Client: My target is the GcrA cell cycle regulator from Syntrophobacteraceae, possibly one domain of it: MTFEQLMEKLDALEARCPKLGHQVSFGYCRRENGNLPCSRTPACWQHRFHAEAVLRRLLTPEEWDAAFSKAPKPRVDSLLEAIEAAKTRRSASP

The starting nanobody is: QVQLVESGGGVVQPGRSLRLSCAASGFTFSLYVMGWYRQAPGKQRELVAYISYFGTTTRYADSVKGRFTISRDNSKNTMYLQMNSLKPEDTAVYYCARLEGPNLEASYWGQGTQVTVSS

Here is the predicted structure of the unmutated complex.
């Protein structure tokens, strides 16, 4: 599965937003704050997929900081998470 | 197939301007950070500028800051580099690149376009 195919699937996933009180898509959440993610996006989605790794791949380091400025930035951990997500996708062959 | 095609290079005098374009195809352009690299003869390829996938964040090498402007139009799958106040040291082959991963590594390159600044 390519990254584009993964994003097509992830952007369509829905979950209840506690702030809005209704279903929203991941595609909405990751662009909600002026084309940046809502600051809660990793927390809301981490039980479904590796949301932090996906967002770090999409965003520049500067955009990551702007969206999540108080969070630690373990770059080694982000790389390891991206590698694990890729391995999981390959073993979960459709 | 991923294709990146640069255009707009040429020979110009110092102090003049050029605008480079990069036409992208074969992938979802709006999902990727894009960048311009350059390579002068006998030198390593260096990052000149990069731009976020929505075009809201840009970064520049110190040597071009204030003179070059990167931009993109996701509806046209095209990235641009406006190069003002050109100097002889800007002479290089300029490459469009698709960037990936947390370290912004180039995954695909164009064939390059020559920019020559000489009197």
């Amino acid at each position: 599965m390519t990254f584009e195919q993964l994003m097509e699937k992830l952007d369509a996933l829905e979950a209840r937003c506690p702030k809005l009180g209704h279903q929203v898509s991941f595609g909405y959440c990751r662009r909600e704050n002026g084309n940046l993610p809502c600051s809660r996006t990793p927390a809301c989605w981490q039980h479904r997929f590796h949301a932090e790794a996906v967002l770090r791949r999409l965003l520049t380091p500067e955009e990551w900081d702007a969206a999540f400025s108080k969070a630690p930035k373990p770059r080694v951990d982000s790389l390891l998470e991206a590698i694990e997500a890729a391995k999981t996708r390959r073993s979960a062959s459709p | 197939q991923v294709q990146l095609v640069e255009s707009g290079g040429g020979v110009v005098q110092p102090g003049r301007s050029l605008r480079l374009s990069c036409a992208a195809s074969g992938f979802t352009f709006s999902l990727y950070v894009m960048g311009w690299y350059r390579q002068a003869p006998g030198k390593q390829r260096e990052l000149v500028a990069y731009i976020s996938y929505f075009g809201t964040t840009t970064r520049y090498a110190d040597s071009v800051k204030g003179r070059f402007t990167i931009s993109r139009d996701n509806s046209k799958n095209t990235m641009y580099l406006q190069m003002n106040s050109l100097k002889p040291e800007d002479t290089a082959v300029y490459y469009c690149a698709r960037l990936e991963g947390p370290n912004l590594e180039a995954s695909y390159w164009g064939q390059g376009t020559q920019v020559t600044v000489s009197s």

How does it sit?

Consultant: All structures and binding outcomes here are computed, not measured. Numbering runs sequentially along each chain, without an antibody scheme.

In CDR1, binder L31 rests against target E4 and M7, Y32 hydrogen-bonds to E4, and V33 lies on target T60. In CDR2, binder Y50 and R59 hold target E62 by a hydrogen bond and a salt bridge, while S52 and T57 hydrogen-bond to target E63. Binder Y53 hydrogen-bonds to target R30, and F54 covers target R31 and N35. In CDR3, binder E100 pairs with target R57, and L104 meets target P61. Each round is compared with the template, the best design so far.

Client: Is this binder improved by T57R?

Consultant: It appears not; predicted binding worsens sharply. The binder's threonine nestles against target E63 and hydrogen-bonds to it. Arginine could complement that glutamate's charge, yet the variant has no reliable pose, perhaps because the side chain is too long.

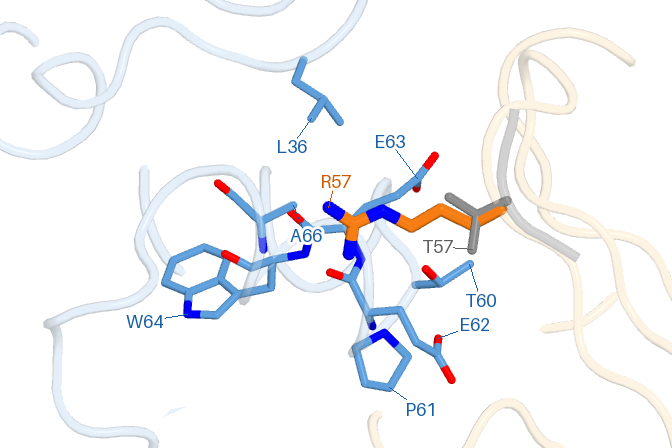
T57R near target E62 and E63, with the old side chain gray, the new one orange and target residues blue. These views use one predicted model apiece and draw its polar contacts as dashes; the text follows the consensus of the predictions, so the two can differ.

Client: Is binding better after L31D+T57V+P102A, or not?

Consultant: It's predicted to be much worse, with no convincing complex. Aspartate brings a negative charge beside target E4, and valine lacks the hydroxyl for bonding to target E63. Binder P102 only grazes target R56. The three effects can't be separated here.

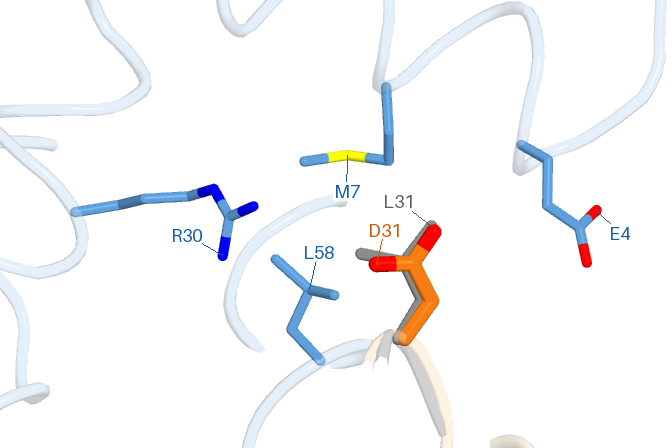
L31D beside target E4 and M7.

Client: Would the L31V variant be preferred over the template?

Consultant: No, the template is expected to bind far better. Valine is still hydrophobic, but shorter, and the variant finds no dependable placement. Leucine's reach toward target E4 and M7 probably matters.

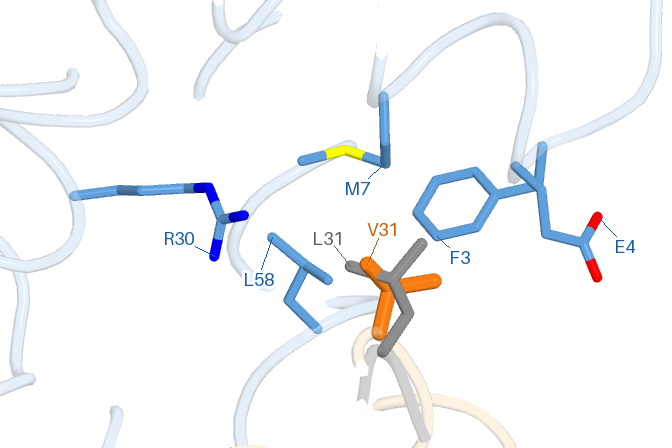
L31V among target F3, E4, M7 and L58.

Client: True or false: T28D would favor binding.

Consultant: False; it is predicted to strongly disfavor binding. Binder T28 only brushes target E4, yet with aspartate the docking becomes uncertain. Repulsion between the two carboxylates is a plausible cause.

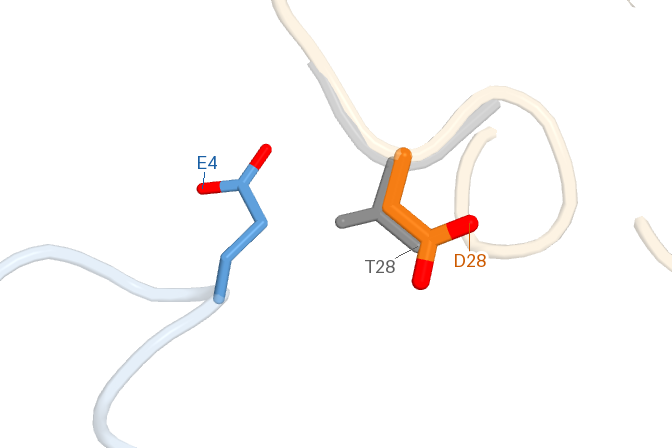
T28D next to target E4.

Client: Does F54V+R59H+G101E improve the binder?

Consultant: It appears not; modelled binding falls steeply, and no clear pose remains. The binder gives up a ring against target R31 and N35, the arginine paired with target E62, and a flexible glycine beside target R57. Any of these could be responsible.

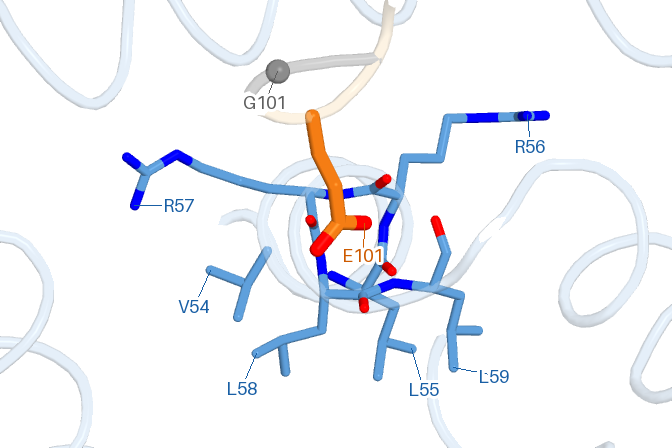
G101E near target R56, R57 and L58.

Client: Is binding better after P102A alone, or not?

Consultant: Better, yes, by prediction. Where proline made only glancing contact with target R56, the pose shifts and the alanine's backbone hydrogen-bonds with the backbone of target R56 and L59. Proline has no amide hydrogen and restricts the loop, so replacing it likely permits this pairing. That also points to L31D, T57V or both as the trouble in the earlier combination. P102A joins the template.

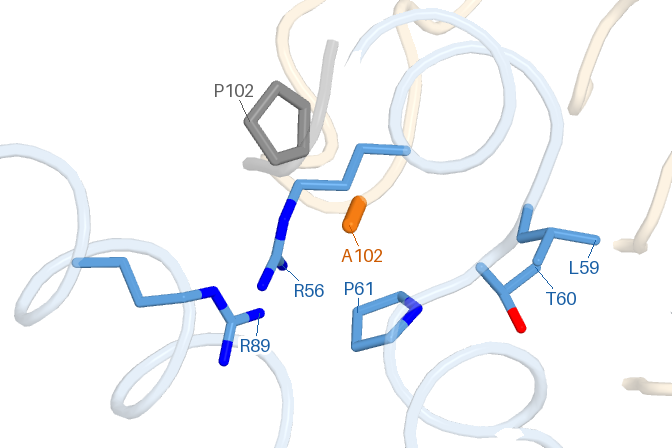
P102A with target R56 and L59.

Client: Would Y53F be preferred over this template?

Consultant: No, the template has far better computed binding. Binder Y53 leans on target L58 and hydrogen-bonds to target R30. Phenylalanine lacks only the hydroxyl, yet yields no trustworthy pose, suggesting that a ring of this size needs its polar anchor here.

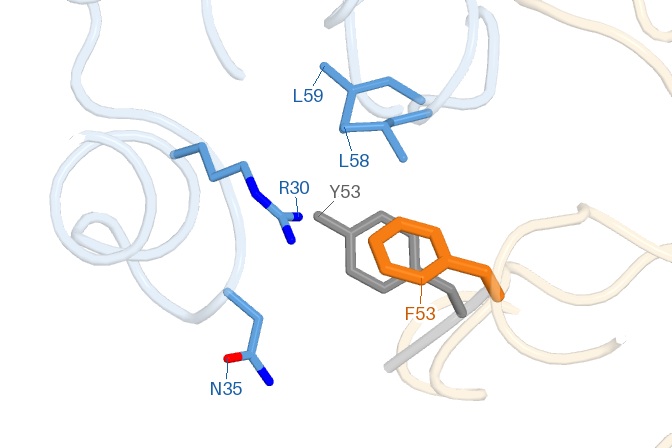
Y53F near target R30 and L58.

Client: True or false: V33I+T57R+A102P would favor binding.

Consultant: False; a large loss is predicted, with no settled complex. Proline returns where alanine paired with the target backbone, and the arginine that fared badly alone again replaces a partner of target E63. Isoleucine adds bulk at target T60, but its own effect is hidden.

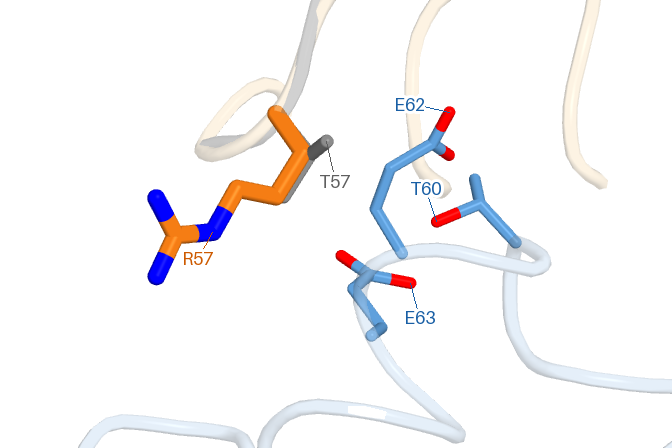
T57R beside target T60, E62 and E63.

Client: Is the binder improved by V33R+E100T+N103T?

Consultant: It appears not; expected binding is much weaker, and the pose is unresolved. A long, charged residue replaces the valine on target T60, and the acid paired with target R57 disappears. Binder N103 hardly reaches target A86, so the first two substitutions seem likelier causes, though neither is isolated.

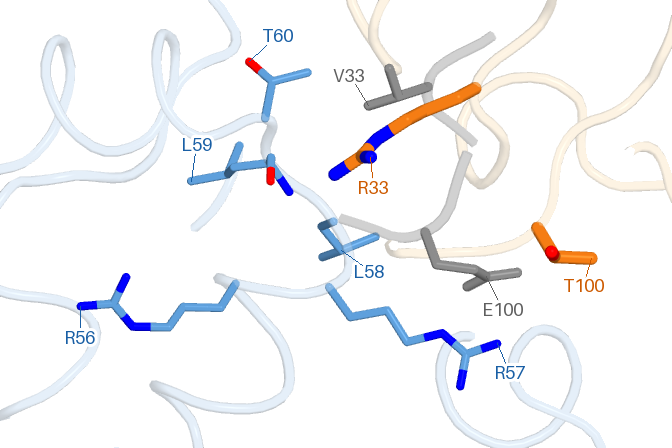
V33R and E100T near target T60 and R57.

Client: Is binding better after V33Q, or not?

Consultant: No, it's far worse in the prediction, without a credible pose. Glutamine is longer and more polar than valine. The spot against target T60 seems to suit a compact, nonpolar side chain, which fits the other variants at this position.

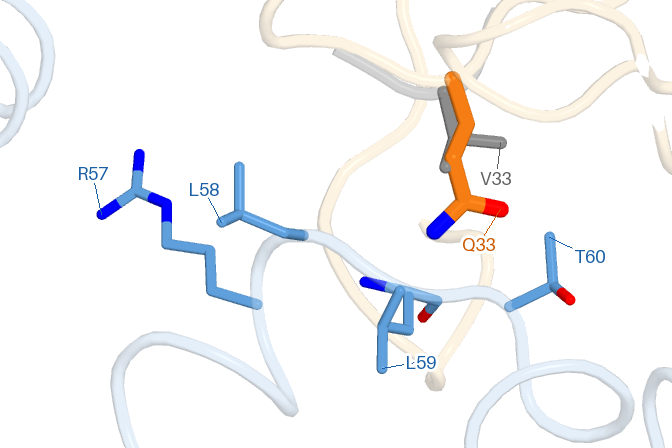
V33Q beside target L59 and T60.

Client: Would the F54P variant be preferred for engaging the target?

Consultant: No; the two are predicted to bind about equally. Proline keeps the contact with target N35 and loses the one with target R31, so the aromatic ring looks dispensable in this setting. The template retains F54.

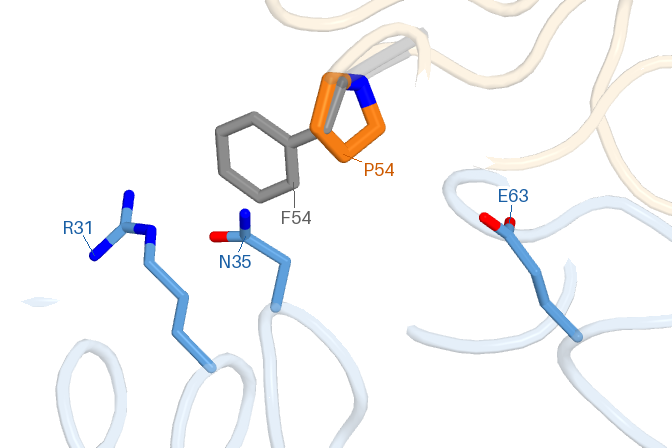
F54P with target R31 and N35.

Client: True or false: S52G+Y53W+N103T would favor binding.

Consultant: True, as modelled. The pose shifts, and binder position 53 trades its hydrogen bond to target R30 and contact with L58 for packing against target R31 and N35. Binder G52 gives up serine's hydrogen bond to target E63, and T103 makes no lasting contact. Tryptophan's broad face may repay those losses, with glycine making room, but no substitution can be credited alone. All three enter the template.

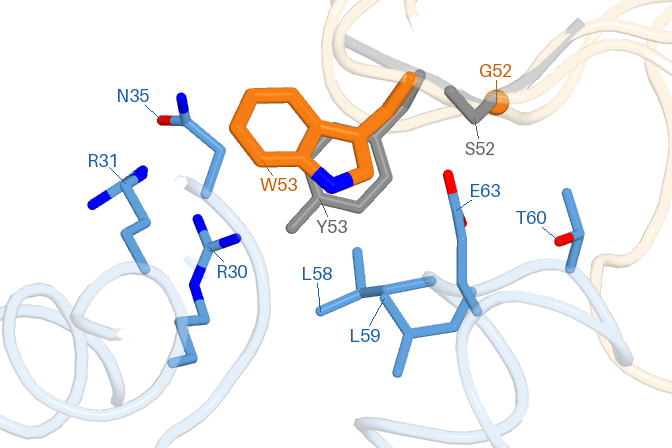
Y53W and S52G among target R30, R31, N35 and E63.

Client: Is this template improved by T57H+R59Y+L104I?

Consultant: It appears not; predicted binding drops a long way. In a shifted pose, histidine touches target L36 and E63 but lacks threonine's hydrogen bond. Tyrosine scarcely meets target E62, so the salt bridge is gone. Isoleucine still sits on target P61, leaving the lost bonds to the glutamates as the likeliest explanation.

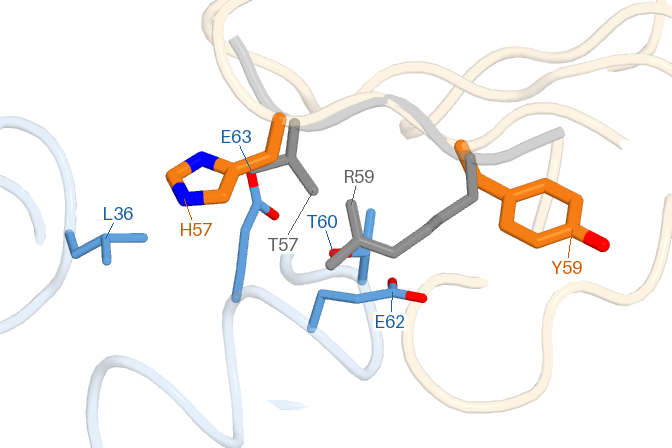
T57H and R59Y near target L36, E62 and E63.

Client: Is binding better after E100W, or not?

Consultant: Better, yes, in the computed comparison. The salt bridge to target R57 gives way to tryptophan packing against that residue, and binder Y32 gains a contact with target F3. Arginine offers a flat guanidinium group and an aliphatic stem, which may suit a large ring better than an opposite charge here. W100 is carried forward.

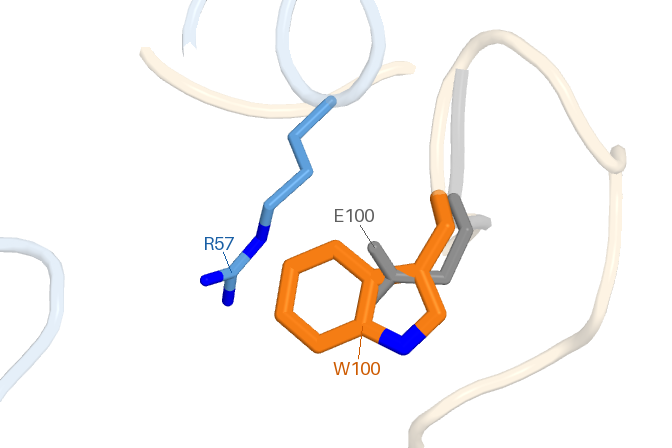
E100W beside target R57.

Client: Would F27L+F54Y+R98H be preferred over the template?

Consultant: No, the template is predicted to bind much better. Binder position 27 still skims target E4, position 98 loses its faint contact with E4, and tyrosine actually adds a hydrogen bond to target N35. These contacts don't explain so large a loss.

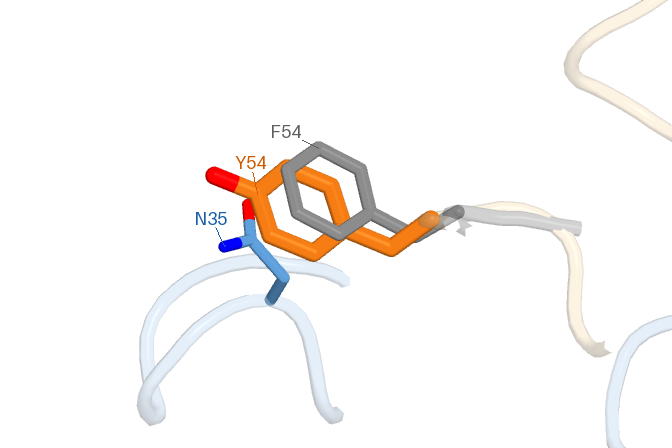
F54Y next to target N35.

Client: True or false: Y50D would favor binding.

Consultant: False; it is expected to weaken binding greatly, and no firm pose emerges. Binder Y50 lies across target T60 and E62 and hydrogen-bonds to the latter. Aspartate removes the ring and probably repels that glutamate.

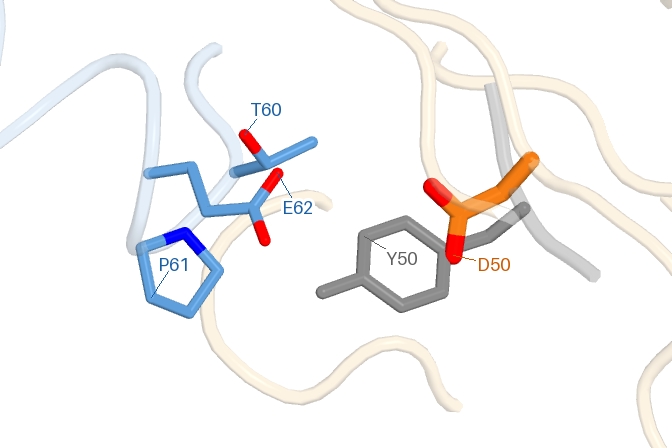
Y50D with target T60, P61 and E62.

Client: Is the binder improved by G52K+W100Q+L104N?

Consultant: It appears not; modelled binding is far poorer, with no well-defined complex. Lysine may crowd the space near target T60 and E63, while polar amides replace the side chains resting on target R57 and P61. Their individual costs are unknown.

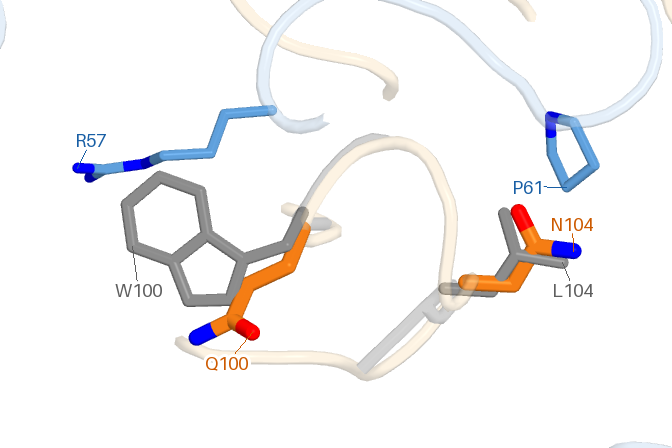
W100Q and L104N near target R57 and P61.

Client: Which design ranks highest overall?

Consultant: The one carrying S52G+Y53W+E100W+P102A+N103T, which has a confidently modelled interface and is predicted to bind far better than the start: QVQLVESGGGVVQPGRSLRLSCAASGFTFSLYVMGWYRQAPGKQRELVAYIGWFGTTTRYADSVKGRFTISRDNSKNTMYLQMNSLKPEDTAVYYCARLWGATLEASYWGQGTQVTVSS

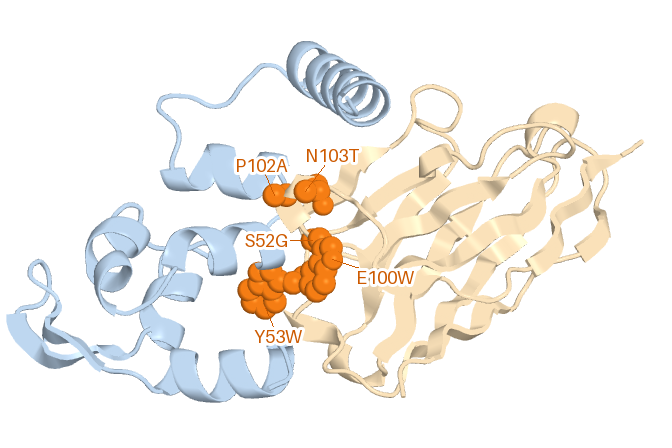
The final complex, with the target pale blue, the binder pale orange and side chains that differ from the start as orange spheres.

Client: So what does this target want from a binder?

Consultant: The predictions favor hydrogen-bond donors and a well-placed positive charge at target E62 and E63, supplied by binder Y50, T57 and R59. They favor nonpolar side chains of fitting size, with binder L31 against target E4, M7 and L58, and compact V33 on target T60. Binder Y32 on target F3 and E4, and L104 on target P61, also carry the interface, though neither is varied alone.

At the target's arginines, broad rings fare well: binder W100 on target R57 and, as part of a combination, W53 on target R31 and N35. In CDR3, small G101 and A102 pair with the target's backbone at R56, R57 and L59. Binder position 54 can do without an aromatic ring, at least beside Y53.

The predictions argue against acids near the target's glutamates, as at binder positions 28 and 50, and against proline at 102, arginine at 57, phenylalanine at 53, a shorter side chain at 31 or a longer polar one at 33. Charge matching alone is a poor guide, because the side chain apparently has to fit as well.